# Changes to a minibinder against a Gemmatimonadaceae cytochrome c family protein

The target is a cytochrome c family protein from Gemmatimonadaceae.

Target sequence: MRTTLALLLLVAAPLHAQHHHADTAFASMQARGKTAMGVDQYASSHRFDTLADGGRIALVSGRDDSAAVAAIRTHFRTIAAAFARGDFATPGFVHDGPVPGTRVMAEKRSAITYEARDLPRGGELRIRTGDPEARKAIAEFLAFQRREHRSGGRRDD

Starting binder sequence: MSERDRRYNALSAEEKQKAARKAIRMVVKAVKTAKKPSYRDFKKKIKKIVPANPELLKFLKKFYKKQLKEKRERNGEDEDEDEDEDEDEDE

The predicted pose of the binder on its target:
Amino acid sequence: MRTTLALLLLVAAPLHAQHHHADTAFASMQARGKTAMGVDQYASSHRFDTLADGGRIALVSGRDDSAAVAAIRTHFRTIAAAFARGDFATPGFVHDGPVPGTRVMAEKRSAITYEARDLPRGGELRIRTGDPEARKAIAEFLAFQRREHRSGGRRDD
Amino acid sequence: MSERDRRYNALSAEEKQKAARKAIRMVVKAVKTAKKPSYRDFKKKIKKIVPANPELLKFLKKFYKKQLKEKRERNGEDEDEDEDEDEDEDE
């Protein structure tokens, strides 16, 4: 009699398939969202640099296209304001789970400055802090972003 | 600042991130089920979840429209892009 074994397999299969379906659909949506949110459709490079006093996120257009450059610069101004308020919803929307470093960056937001700066064909977000715990959290956040985006950012500029 | 904005701003970083993921799932569902899409109506629902994040709202608009265009192209449908309105991207 193999009825008990078959019943166990049936129970396990629905649970496994159910989890796999939900995770796959959300992961696909996150990948599409990450591409659109990073303004990657305009970019030839997207860098996440850890610096001694904080860090830098830089994005440069692959085309000499004033509309693309303006969109990149607007993006950085918007996230500078959001991060200054401790709002990291944008990075979190492309990651299933807490985004590394953002809890401390939000808690210590009064010790962190975010500045959107123009670059040739693009822009950057400059991140500065004198707080050692905030600096560590920023480094963790930027390291995570480098892994997710596979950028060419450097630790010590 | 609205009371809705105040409640959102009081959320922890993790709670704001969860709200963003909820908003993305709502976009996926709306694209799947929409018969006559209107971003204006959908935007009202999204603003209840992530009201004080204009970059995320702008992304969700572009993502919603892109997904609907791809769905229409797969179904062989062609027409009315965003005839009900044009949305500015500067604010």
């Amino acid at each position: 009699m193999r009825t008990t074994l078959a019943l166990l397999l049936l129970v396990a299969a629905p649970l496994h398939a159910q989890h796999h379906h939900a995770d796959t659909a959300f992961a696909s949506m996150q990948a599409r969202g990450k591409t659109a949110m990073g303004v990657d459709q305009y970019a030839s490079s997207h860098r996440f640099d850890t610096l001694a006093d904080g860090g830098r996120i830089a994005l440069v257009s692959g085309r000499d296209d004033s509309a693309a450059v303006a969109a990149i610069r607007t993006h950085f101004r918007t996230i500078a304001a959001a991060f200054a308020r401790g709002d990291f919803a944008t990075p979190g929307f492309v990651h299933d789970g807490p985004v590394p470093g953002t809890r401390v960056m939000a808690e210590k937001r009064s010790a962190i400055t975010y500045e959107a700066r123009d670059l040739p064909r693009g822009g950057e977000l400059r991140i500065r802090t004198g707080d050692p715990e905030a600096r560590k959290a920023i480094a963790e956040f930027l390291a995570f972003q480098r892994r997710e985006h596979r950028s060419g950012g450097r630790r010590d500029d | 600042m609205s009371e809705r904005d105040r409640r959102y701003n009081a959320l922890s970083a993790e709670e704001k991130q969860k709200a963003a993921r909820k908003a993305i799932r709502m976009v996926v569902k709306a694209v799947k089920t929409a018969k006559k899409p209107s971003y204006r109506d959908f935007k009202k629902k999204i603003k209840k979840i992530v009201p004080a994040n204009p970059e995320l709202l702008k992304f969700l608009k572009k993502f919603y429209k892109k997904q609907l265009k791809e769905k229409r192209e797969r179904n062989g449908e062609d027409e009315d892009e965003d005839e009900d309105e044009d949305e500015d991207e500067d604010e």

Every structure, gain, loss and neutral result described here was computed rather than measured.

## Round 1: R25I

Binder R25, in helix 2, had no steady contact with the target. Replacing it with isoleucine was predicted to be neutral, so the starting sequence remained the working design.

I25 only grazed target D87 and A89. The binder shifted, bringing its E14 against target T74 and letting its Q17 hydrogen-bond to the backbone of target A71. These new contacts brought no net advantage.

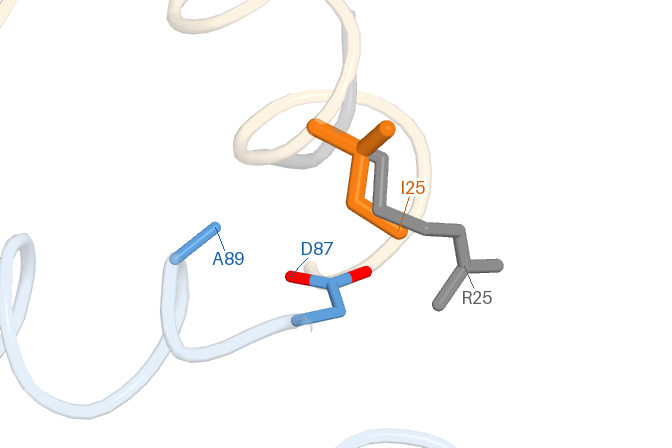
R25I near target D87 and A89, with the old binder overlaid on the new pose, the old side chain gray, the new one orange and target residues blue. Dashes in these pictures mark polar contacts in a single prediction; the text counts only contacts that most of the models share.

## Round 2: A20Q

Binder A20, also in helix 2, rested against target A89 and F93. With glutamine there, predicted affinity fell sharply, and alanine was kept.

The variant could not be placed on the target with confidence. A space suited to a methyl group probably had little room for a longer, polar side chain.

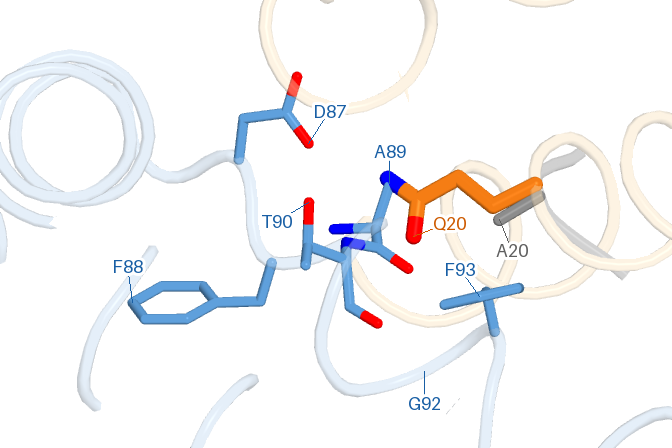
A20Q overlaid on the earlier pose, near target A89, G92 and F93.

## Round 3: E55N

In helix 4, binder E55 lay against target T78. The asparagine variant ranked lower and was set aside.

No reliable binding arrangement emerged. Asparagine is shorter and uncharged, so a loss of either reach or charge could have been responsible.

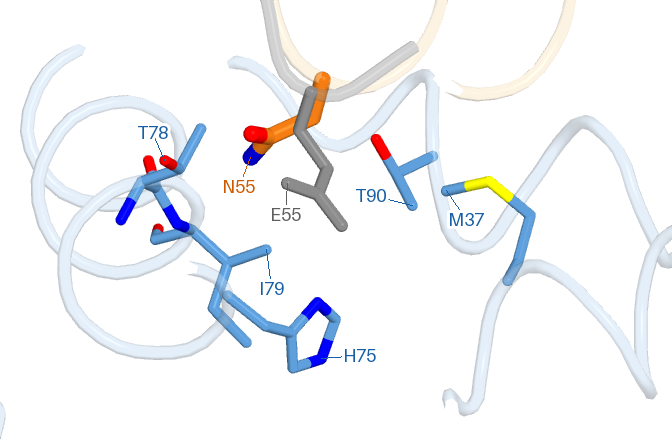
E55N overlaid on the earlier pose, near target H75, T78 and I79.

## Round 4: F59Q

Binder F59, in helix 4, packed against target A36 and F93. Glutamine was predicted to stabilize the complex greatly, and this variant became the working design.

Q59 kept both partners while the binder settled into a different position. Binder Q17 gained a hydrogen bond to the backbone of target F88, and binder Q17 and K18 both reached target P98. A slimmer, more flexible side chain may have allowed a fit that the rigid ring had obstructed.

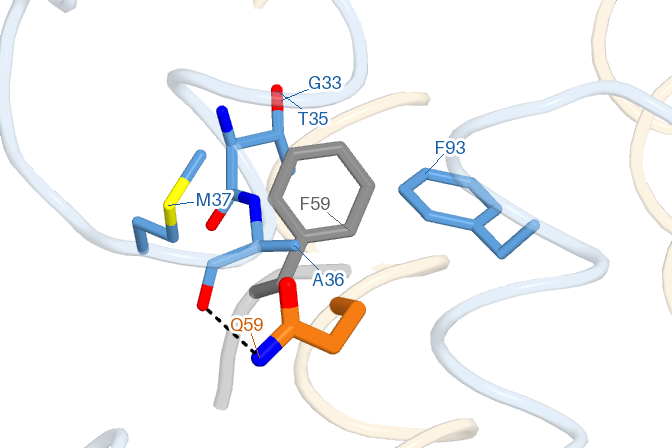
F59Q among target T35, A36 and F93.

## Round 5: K18E + V27A

Both positions lie in binder helix 2, where K18 touched target P98 and V27 had no lasting target contact. Predicted affinity rose, and the pair joined F59Q in the working design.

E18 only brushed P98, and A27 stayed off the interface, so the contacts did not explain the gain. Because the changes came together, neither could be credited alone.

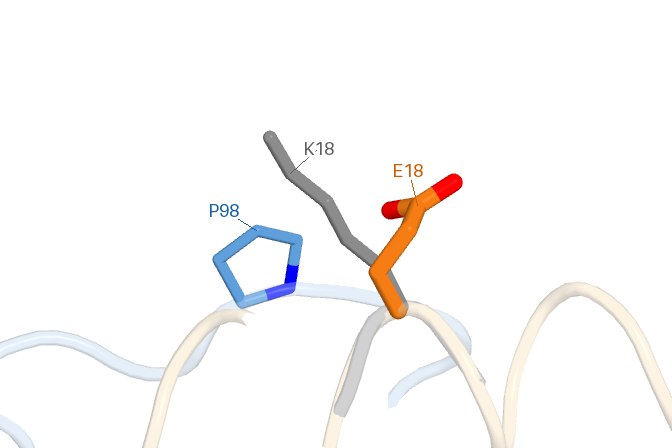
K18E beside target P98.

## Round 6: F63Y

Binder F63, in helix 4, sat against target R32 and F93. Tyrosine left predicted affinity about the same and was not adopted.

Y63 kept those partners, while binder Y8 gained packing with target D87 and binder A20 with target A89. Either ring seemed to serve, with no evident benefit from the extra hydroxyl.

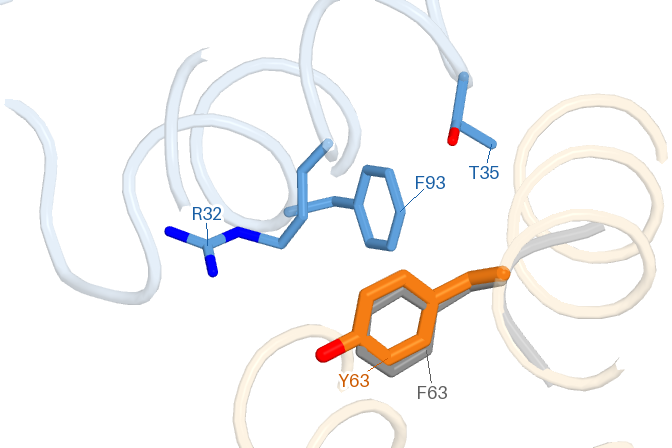
F63Y near target R32, T35 and F93.

## Round 7: N53D

From a binder loop, N53 made a hydrogen bond to target D87. Aspartate was predicted to be strongly deleterious, so asparagine stayed.

D53 made no steady target contact. The binder moved, separating its E55 from target T78 and its Q59 from target A36. Although similar in shape to asparagine, aspartate lacks the amide that donates a hydrogen bond, and its charge would also tend to repel D87.

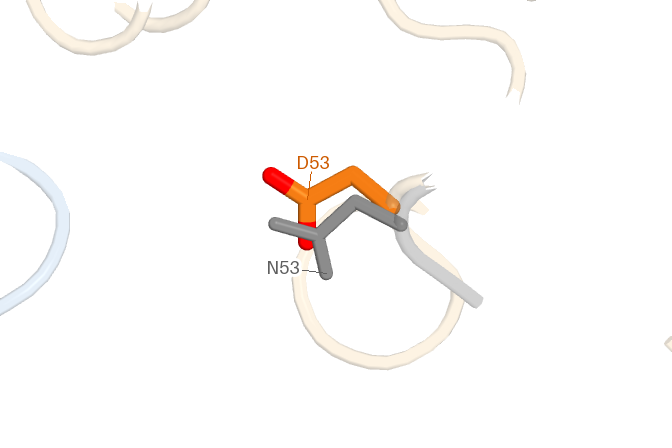
N53D with the old binder overlaid on the new pose and no target residue close enough to draw.

## Round 8: K16R

Binder K16, in helix 2, packed against target D87. The arginine variant ranked far lower and was dropped.

R16 formed a salt bridge with D87, and binder E14 formed one with target R103, but binder Q17 lost touch with target P98. The contacts gave no clear account of so large a loss. Attractive charge pairs in a model do not guarantee a better design.

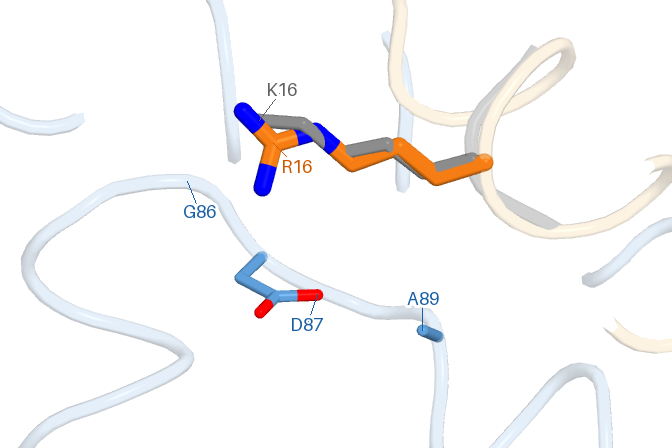
K16R near target G86, D87 and A89.

## Round 9: N53V

Binder N53, the loop residue hydrogen-bonded to target D87, was changed to valine. Predicted affinity decreased steeply, and the working design stood.

V53 had no stable target partner, and binder Q17 came away from target P98. Valine carries no charge, so repulsion alone could not explain both results at this position. The more likely common cause was the loss of a hydrogen-bond donor for D87.

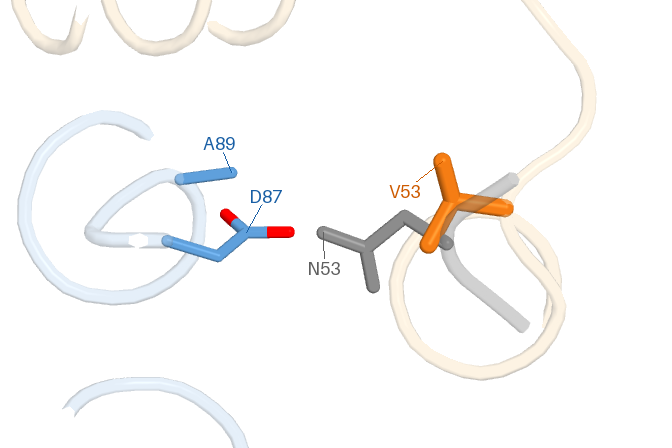
N53V near target D87 and A89.

## Round 10: K16S + L56W

Binder K16 lay against target D87, and binder L56, in helix 4, against target F93. Together, serine and tryptophan were predicted to destabilize the complex severely, and neither was kept.

The model gave no dependable placement. Serine may have been too short to replace lysine's packing, or tryptophan too bulky beside F93, but this round could not separate the two effects.

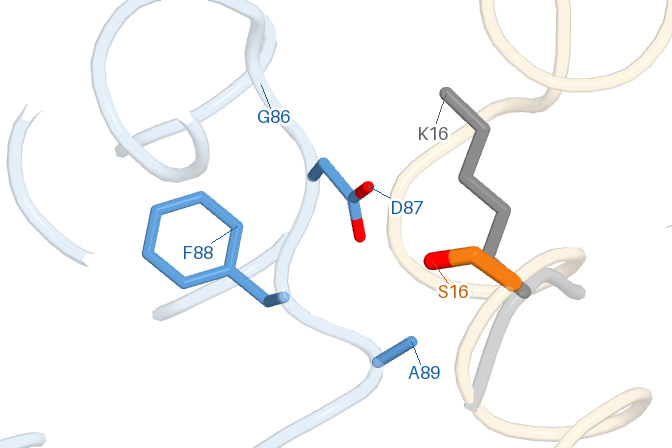
K16S near target G86, D87, F88 and A89.

## Round 11: Q17D

Binder Q17, in helix 2, hydrogen-bonded to target T102 and to the backbones of target F88 and V99, while packing against F88, G92, P98 and V99. Aspartate caused a large fall in predicted affinity and was discarded.

How the variant would sit on the target was uncertain. Glutamine can both donate and accept hydrogen bonds at the end of a fairly long arm. Aspartate probably could not sustain that network, being shorter, charged and normally only an acceptor.

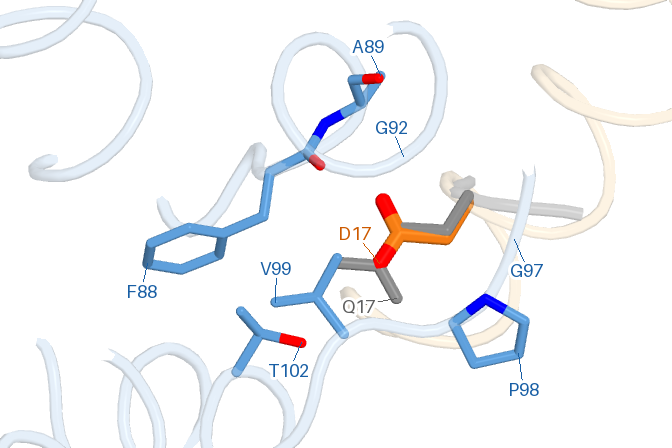
Q17D overlaid on the earlier pose, near target F88, G92, P98, V99 and T102.

## Round 12: K16R + Q59R

Binder K16 touched target D87, while binder Q59 packed against target A36 and F93 and hydrogen-bonded to target T90. The double arginine variant ranked far below the working design, which was retained.

R16 formed a salt bridge with D87 and reached target A89. R59 packed against A36, T90 and F93 and hydrogen-bonded to the A36 backbone. Other gains included a salt bridge from binder E14 to target R103. However, binder Q17 lost its contact with target P98 and its bond to the V99 backbone, and binder R25 lost a salt bridge it had by then formed with target D96.

K16R had already been strongly deleterious in the predictions on its own, so the effect of Q59R remained unknown.

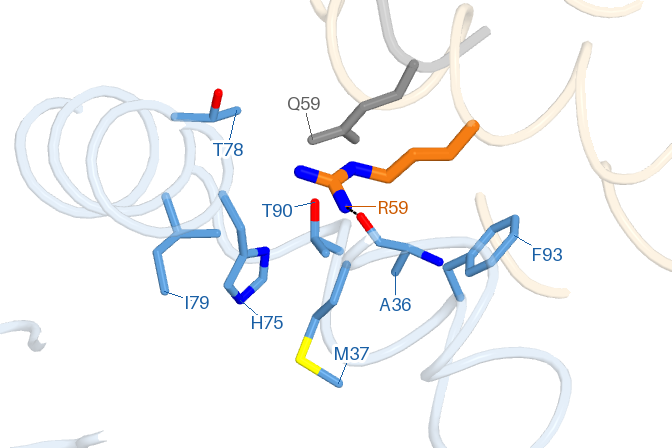
Q59R among target A36, T90 and F93.

## Round 13: Y8H

In helix 1, binder Y8 made a hydrogen bond to target D87. Predicted affinity dropped a long way with histidine, so tyrosine remained.

H8 had no consistent contact with the target. Histidine can form hydrogen bonds, but it probably could not reach as far as the tyrosine hydroxyl.

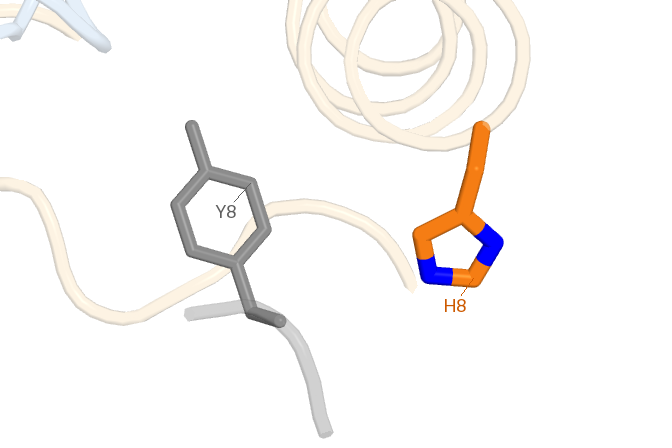
Y8H with the old binder overlaid on the new pose and no target residue close enough to draw.

## Round 14: Q59I

Binder Q59, packed against target A36 and F93 and hydrogen-bonded to target T90, was changed to isoleucine. This was predicted to be highly beneficial, and the variant became the working design.

I59 gave up the hydrogen bond but packed against T35, A36 and F93. Binder R21 gained a salt bridge with target D96, and binder Y8 and A20 gained packing with target D87 and A89, respectively. Contacts from binder Q17 to target P98 and from binder K62 to target T35 were lost.

Isoleucine ranked above glutamine, which had ranked above phenylalanine. This order suggested a largely nonpolar site with limited room, best filled by a hydrophobic side chain smaller than an aromatic ring.

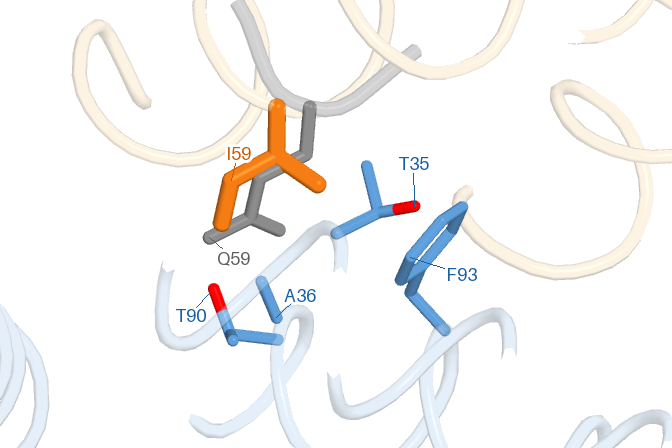
Q59I among target T35, A36, T90 and F93.

## Round 15: A13L + K66E

Binder A13, in helix 2, rested on target T102, while binder K66, in helix 4, only skimmed target A31 and T35. The pair was predicted to destabilize the complex greatly and was not carried forward.

No trustworthy arrangement was found. Leucine may have crowded T102, or the charge reversal may have disturbed the binder's electrostatics, but neither change was tested alone.

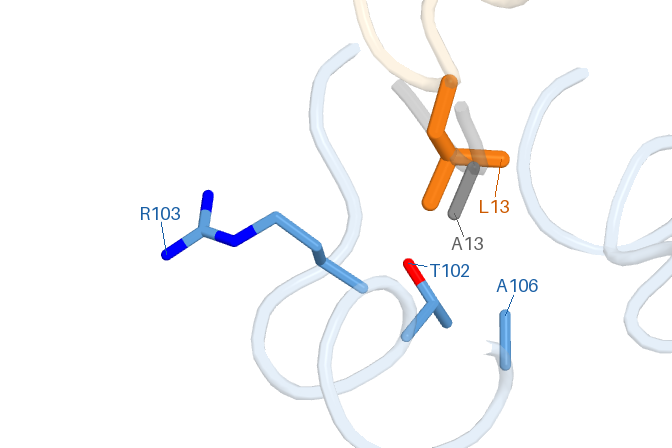
A13L near target T102, R103 and A106.

## What the predictions favor

The best design came from round 14 and differed from the start by K18E + V27A + F59I. It ranked far higher than the starting binder, and its interface was predicted with confidence.

Final binder sequence: MSERDRRYNALSAEEKQEAARKAIRMAVKAVKTAKKPSYRDFKKKIKKIVPANPELLKILKKFYKKQLKEKRERNGEDEDEDEDEDEDEDE

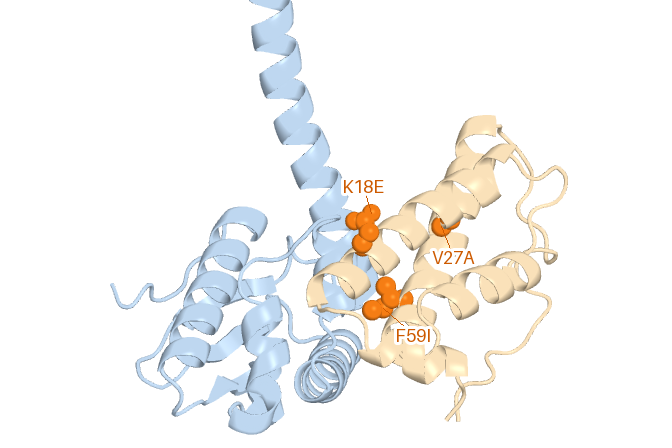
The final complex, with the target pale blue, the binder pale orange and side chains that differ from the start as orange spheres.

The predictions favor a closely fitted nonpolar surface around target F93, supplied by binder A20, I24, L56, I59, L60 and F63. Position 20 appears to need a small side chain, position 59 does best with a medium-sized hydrophobic one, and position 63 accepts phenylalanine or tyrosine.

At target D87, they favor hydrogen-bond donors of the right reach, binder Y8 and N53, with lysine rather than arginine at position 16. They also favor binder Q17 for its bonds to target T102 and the V99 backbone, and binder E55 against target T78. Modelled salt bridges join binder E14 to target R103 and binder R21 and R25 to target D96, though their individual worth was not established.

The changes to avoid are those that crowd close packing, shorten the polar side chains that reach the target, or remove a donor from D87, and a new salt bridge is not enough reason to expect an improvement.